Reading the interface between a minibinder and a JAB domain

A phenylalanine juts from a helix of our target, a JAB domain-containing protein, and meets side chains from both the first and third helices of a 65-residue minibinder. The site runs from this oily helix out to loops bearing charged residues. What does such a mixed surface ask of a binder?

Target sequence: MKIAVAADQTEKLVAALGRAGIKETGGQLFGEQLAPSIFRVTELTVQSRPGTFARFVVDLLQAAKDAARFFERTERHYTRYNYIGEWHSHPSFAVQPSGPDVAAMRGIVRDSRFAGSFAVLMIVRLDAAMLTAGAWVFDPQGAEHPVTLEVES

Starting binder: MEDEKAEEIFRAALKFIVRTEDEEKRSEEIYEILKKAFPDLDEEELQMMVIPLLSILLRYKRENR

Predicted starting complex, target first:
Amino acid sequence: MKIAVAADQTEKLVAALGRAGIKETGGQLFGEQLAPSIFRVTELTVQSRPGTFARFVVDLLQAAKDAARFFERTERHYTRYNYIGEWHSHPSFAVQPSGPDVAAMRGIVRDSRFAGSFAVLMIVRLDAAMLTAGAWVFDPQGAEHPVTLEVES
Amino acid sequence: MEDEKAEEIFRAALKFIVRTEDEEKRSEEIYEILKKAFPDLDEEELQMMVIPLLSILLRYKRENR
């Protein structure tokens, strides 16, 4: 499996990491299936960590609007354009899924409303303008595999 | 629907959802919030929106025990 991040989304990601500094930030990955095992992230969202319930409510509503906008823009062509997964930063940790990260991704892919075959977790870290990134695929059977990640520029 | 109404629908429902321990019930409740807040969207689109929202809920619950 290969995941490519579009150049404009890479710029958005780096800018978001620069603004967050040492704070963890994250969001969701939406994009296009180019071939059976090749995906391109064409829209990533940015969510600050929710510090309060009030922020969580706003962030969740914004996530709903972001998804609806993506589906509208892609003409609801769900088999070609859809949710790919999520991302977050490890500003002070290894670029690898933690135990809680793995558990959260397994909760997503095992949910009864999960219609896809997999979901991706992308973990990133920005050190002095250098982006380090990794990605892992999760499936409903509990498999976790690193994937080829290409960050376009 | 206006953003103020959608936010109130979300706020009112999310007070209870954050306490829900039943994993199957959480995604069902997210679907119902979406249906109330976005009544003009069809069921297929609402279903496609559940998982993105679930991931944010799971992150919030992990960080706030």

Every structure and binding effect here is computed, and none has been measured. Each round makes substitutions in the running best, initially the starting binder, and is judged against it.

We begin with S27Y+E44I+M49Y. Binder S27 hydrogen-bonds to target D111 and touches R113, binder E44 rests on target Y78, and binder M49 lies against target A64, A68 and F71. Tell me, is predicted binding better or worse? Far worse. The variant cannot be placed reliably on the target. A rigid tyrosine may not fit where methionine did, but we cannot single out one substitution.

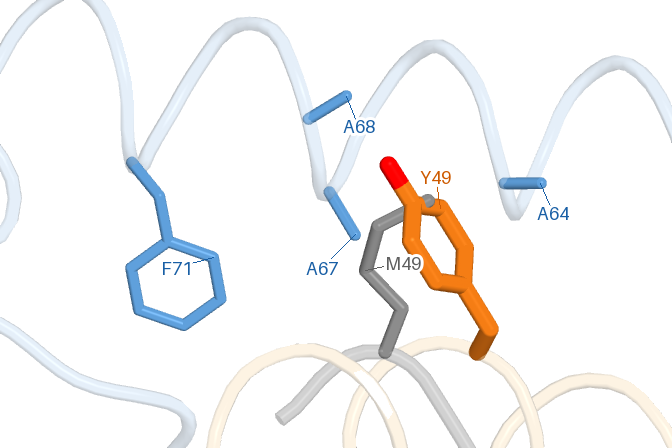
M49Y beside target A64, A67, A68 and F71, with the old side chain gray, the new one orange and target residues blue. In every panel, a dashed line is a polar contact in that particular model; the text follows the consensus of the predictions, so the two can differ.

Now take E44A alone, shortening the glutamate that rests on target Y78. Can we regard it as beneficial? No, it is predicted to be inconsequential, and it is not kept. Alanine only grazes Y78, which suggests that close packing from this position contributes little in the starting binder.

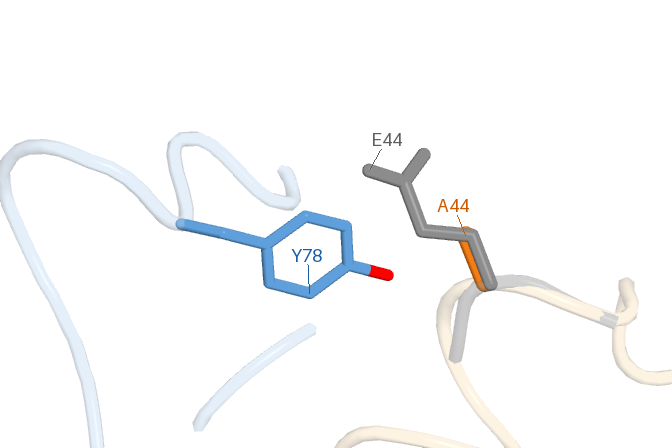
E44A beside target Y78.

Binder F10 sits against target L60 and L61, and F10Y adds a hydroxyl to its ring. Does that favour binding or disfavour it? The prediction strongly disfavours it. Tyrosine keeps L61 but loses L60, and binder A6 and F38 come away from L61. The polar hydroxyl probably unsettles a closely fitted hydrophobic cluster.

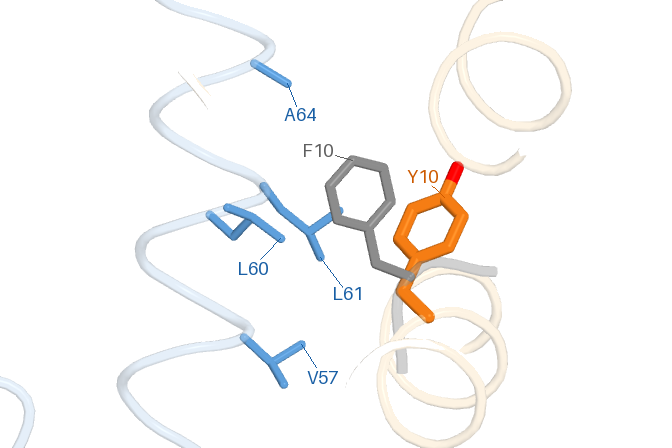
F10Y among target V57, L60, L61 and A64.

Binder I51 nestles among target Y83, D111, R113 and F114. What consequence does I51M have? Essentially none for modelled binding, so isoleucine stays. Methionine reaches the same residues, while elsewhere a salt bridge forms and a backbone hydrogen bond disappears. This niche seems to accept either hydrophobic shape.

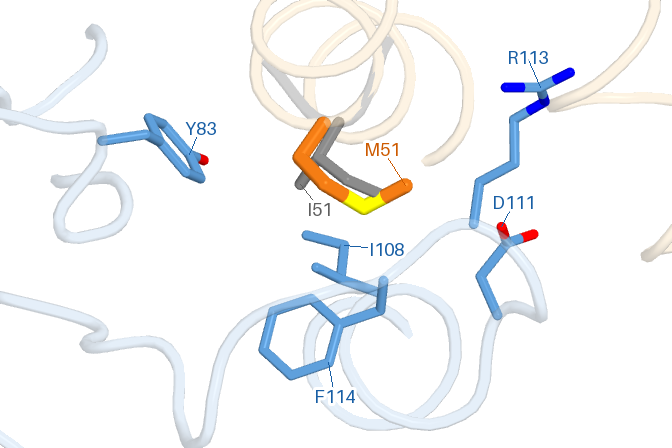
I51M among target Y83, I108, D111, R113 and F114.

Consider L14E+L54Y+S55E. Binder L14 lies among target F53, F56, V57 and L60, binder L54 touches target D111, and binder S55 hydrogen-bonds to target Q28 beside E86 and I108. Would you expect better or worse binding than the running best? Far worse, by prediction, with no dependable arrangement of the complex. One new carboxylate faces oily residues and another faces an acid, so either could be costly, though this round separates neither from the tyrosine.

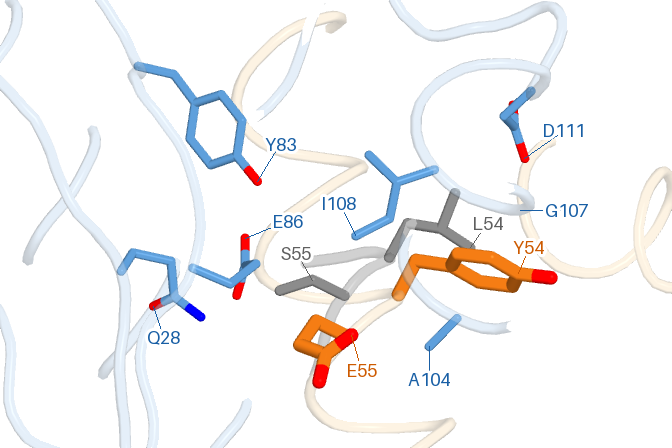
S55E and L54Y near target Q28, Y83, E86, I108 and D111.

In A6I+L14I+L53A, binder A6 starts against target L61, binder L14 on the patch around target F56, and binder L53 against target L60, A63 and A64. Is this reshuffling beneficial? No, it is computed to be highly detrimental. Both isoleucines keep their predecessors' partners, whereas the new alanine reaches only L60. A cavity at binder position 53 is a plausible cause, but the isoleucines may share the blame.

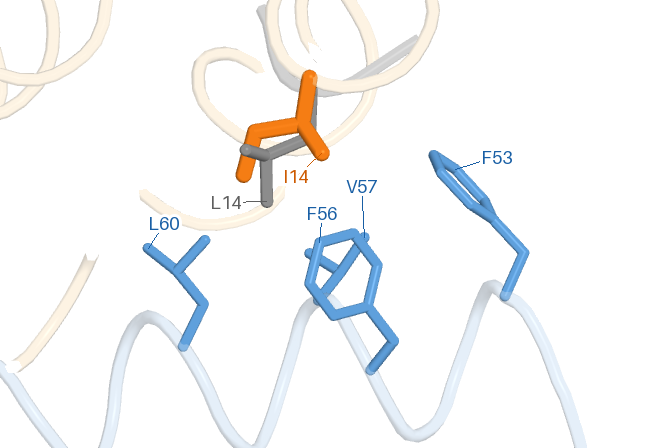
L14I against target F53, F56, V57 and L60.

Binder L57 leans on target F56, our opening phenylalanine. Does L57N favour or disfavour binding? It heavily disfavours predicted binding. Asparagine still touches the ring, but a polar amide is probably a poor replacement for leucine's hydrocarbon there. A contact can survive while its chemistry deteriorates.

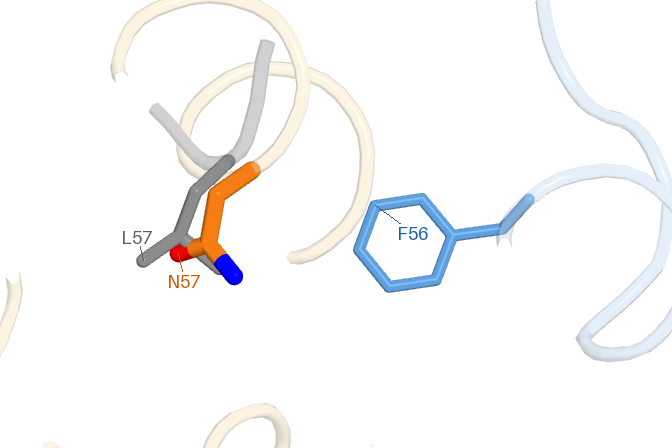
L57N beside target F56.

Binder E63 lies close to another negative charge, the target's E24. What does E63M do to binding? Predicted binding is about unchanged, and the substitution is not kept. Methionine removes the like-charge pairing and touches target E24 and R49. Perhaps water already screens the repulsion near this end of the binder.

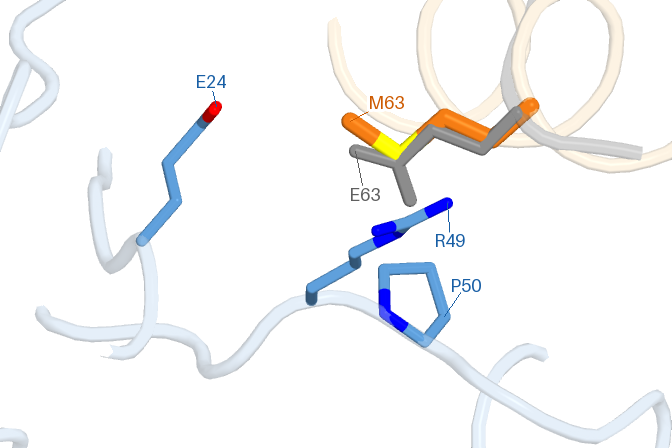
E63M near target E24, R49 and P50.

Return to binder L53, seated against target L60, A63 and A64. Tell me whether L53W leaves binding better or worse. It is predicted to be far worse, and no trustworthy docked structure emerges. The shallow surface formed by the target's alanines likely leaves room for leucine but not for an indole ring.

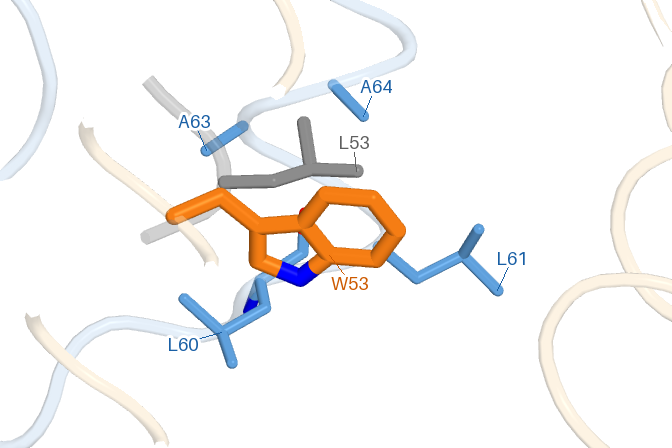
L53W against target L60, L61, A63 and A64.

Binder V50 touches target R113. Can the slightly larger side chain of V50I be counted a benefit? No, it makes little computed difference, and valine stays. Isoleucine keeps the contact, but neighbouring binder I51 loses target D111 and R113, so the extra carbon may merely redistribute the packing.

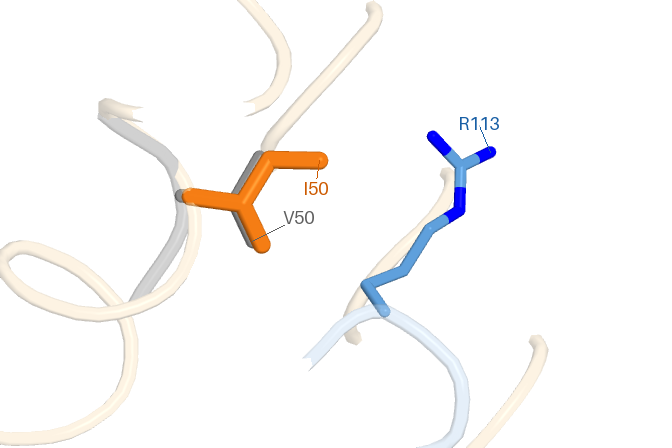
V50I beside target R113.

Binder M48 lies against the rings of target F71 and Y78. Does M48D work for binding or against it? Strongly against it in the prediction, which leaves the binder's placement uncertain. Aspartate is short and charged, so it presumably gives up the packing on those rings and resists being stripped of water.

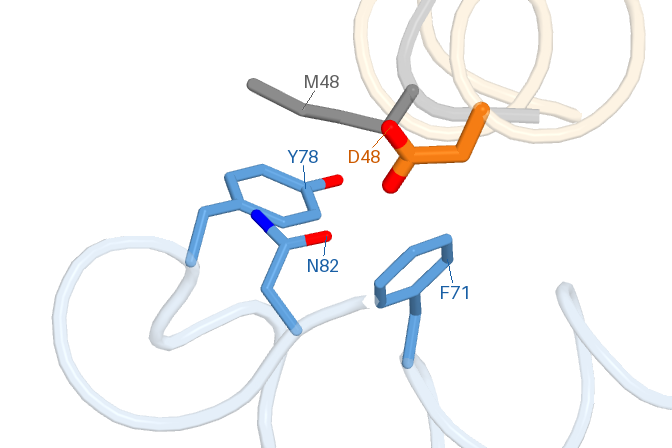
M48D, overlaid on the earlier design's pose, near target F71, Y78 and N82.

Binder L54 rests against target D111. What follows from L54K? Predicted binding becomes stronger, and this variant becomes the running best. Lysine forms a salt bridge with D111, likely suiting the acid better than leucine does. Nearby, binder E24 gains a hydrogen bond to target S112, and binder E28 a salt bridge to target R113. That last bridge also appears with F10Y, I51M and L57N, so it is unlikely to explain the gain alone.

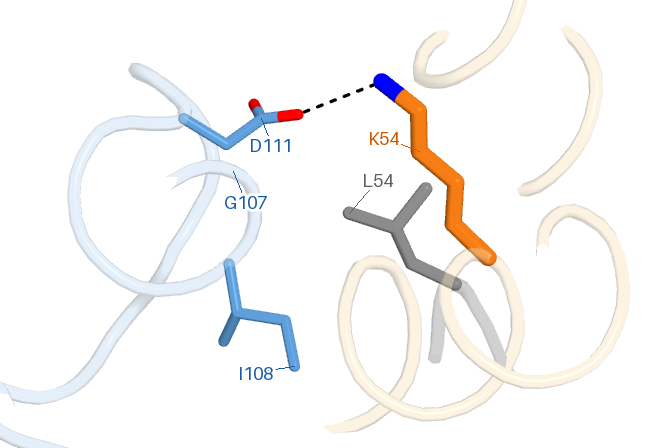
L54K near target G107, I108 and D111.

With K54 carried forward, F10D replaces the binder ring that covers target L60 and L61. Is binding better or worse? Far worse, as modelled. Aspartate makes no lasting contact with the target, and binder D3 loses its salt bridge to target K65. Together with F10Y, this suggests that the position needs a wholly nonpolar side chain.

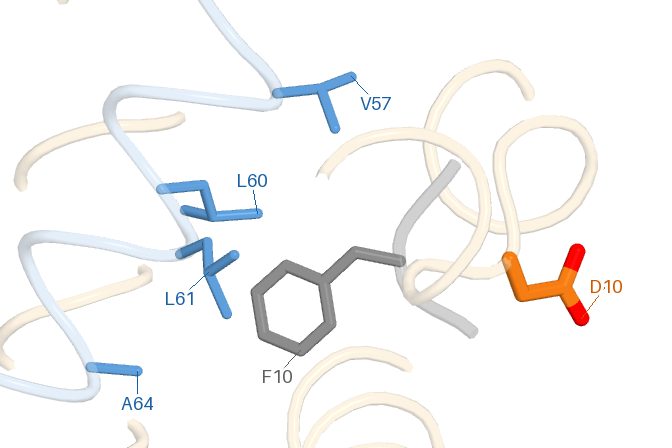
F10D near target V57, L60, L61 and A64.

L57F puts a ring in place of the binder leucine that leans on target F56. Can we call that beneficial? No, it is predicted to be detrimental. Phenylalanine touches target L60 as well as F56, while contacts shift elsewhere, including loss of the hydrogen bond from binder D42 to target Y78. Recalling L57N, we can infer that both leucine's shape and its oiliness matter.

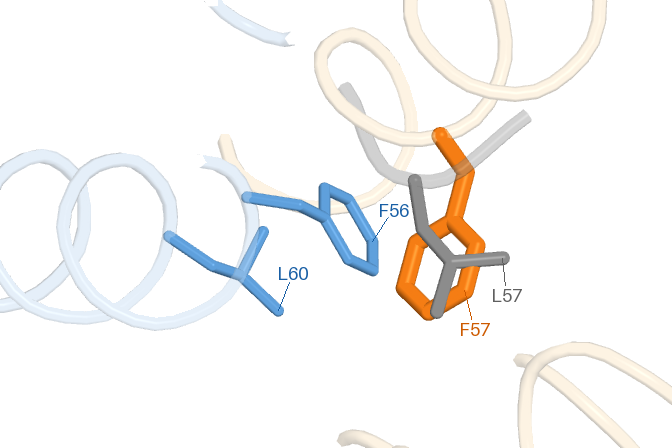
L57F beside target F56 and L60.

E44Q removes the charge from the binder glutamate on target Y78 while preserving its length. Is binding favoured or disfavoured? Disfavoured, according to the prediction. Glutamine still touches Y78, but binder P52 loses its backbone hydrogen bond to target Q28, and binder S55 leaves target I108. Since E44A is tolerated in the starting binder, charge alone is a doubtful explanation, and the local contacts offer no clear one.

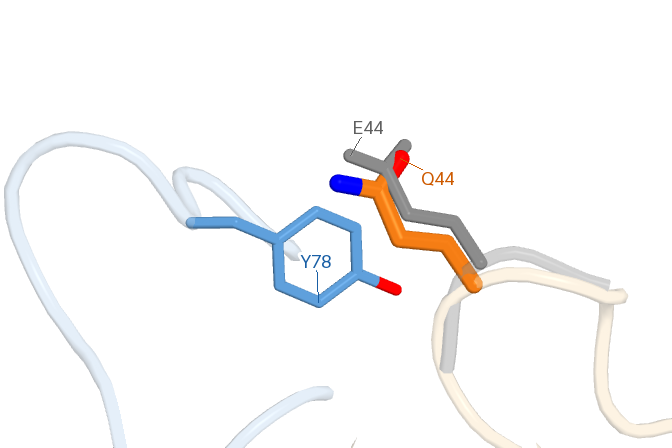
E44Q beside target Y78.

Now consider E24D+E28D+D42P. The binder's E24 hydrogen-bonds to target S112 but sits near the like charge of D111, binder E28 forms a salt bridge with target R113, and binder D42, in a loop, hydrogen-bonds to target Y78. What is the consequence for binding? It is predicted to become stronger, and all three substitutions are kept. Both new aspartates form salt bridges with R113, and D24 adds a backbone hydrogen bond with it and no longer crowds D111. Binder P42 meets target R76, while binder E45 takes up hydrogen bonding to Y78. Shorter acids may fit the arginine better and proline may steady the loop, but we cannot apportion the credit.

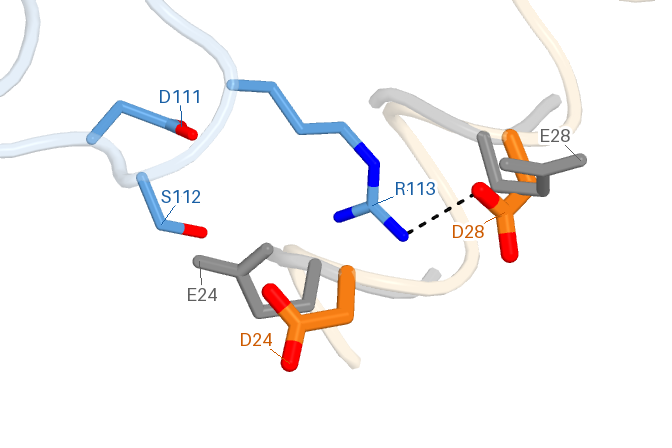
E24D and E28D near target D111, S112 and R113.

The best design overall is therefore the starting binder with E24D+E28D+D42P+L54K. It is predicted to bind better than the start, with a confidently modelled interface.

Final binder: MEDEKAEEIFRAALKFIVRTEDEDKRSDEIYEILKKAFPDLPEEELQMMVIPLKSILLRYKRENR

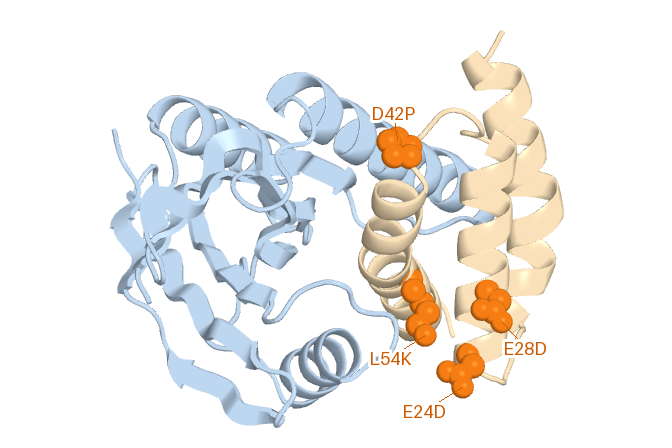
The whole final complex, with the target pale blue, the binder pale orange and side chains that differ from the start as orange spheres.

So what does this target want? The predictions favour a closely fitted hydrophobic centre: binder F10 on target L60 and L61, binder L53 against target L60, A63 and A64, binder L57 on target F56, and binder M48 on target F71 and Y78. Nonpolar L14 and M49 and small, polar S55 also sit in the binder's interface, though they are changed only in combinations. Around that centre, the predictions favour complementary charges: lysine at binder position 54 for target D111, and aspartates at 24 and 28 for target R113, the latter pair tested only together with proline at 42.

The conservative swaps at binder positions 50 and 51 and methionine at 63 appear to matter little, while position 44 gives mixed results that favour leaving its glutamate alone. What the predictions discourage is polarity or charge at binder positions 10, 48 and 57, even a single hydroxyl at 10, and bulky rings in place of the leucines at 53 and 57.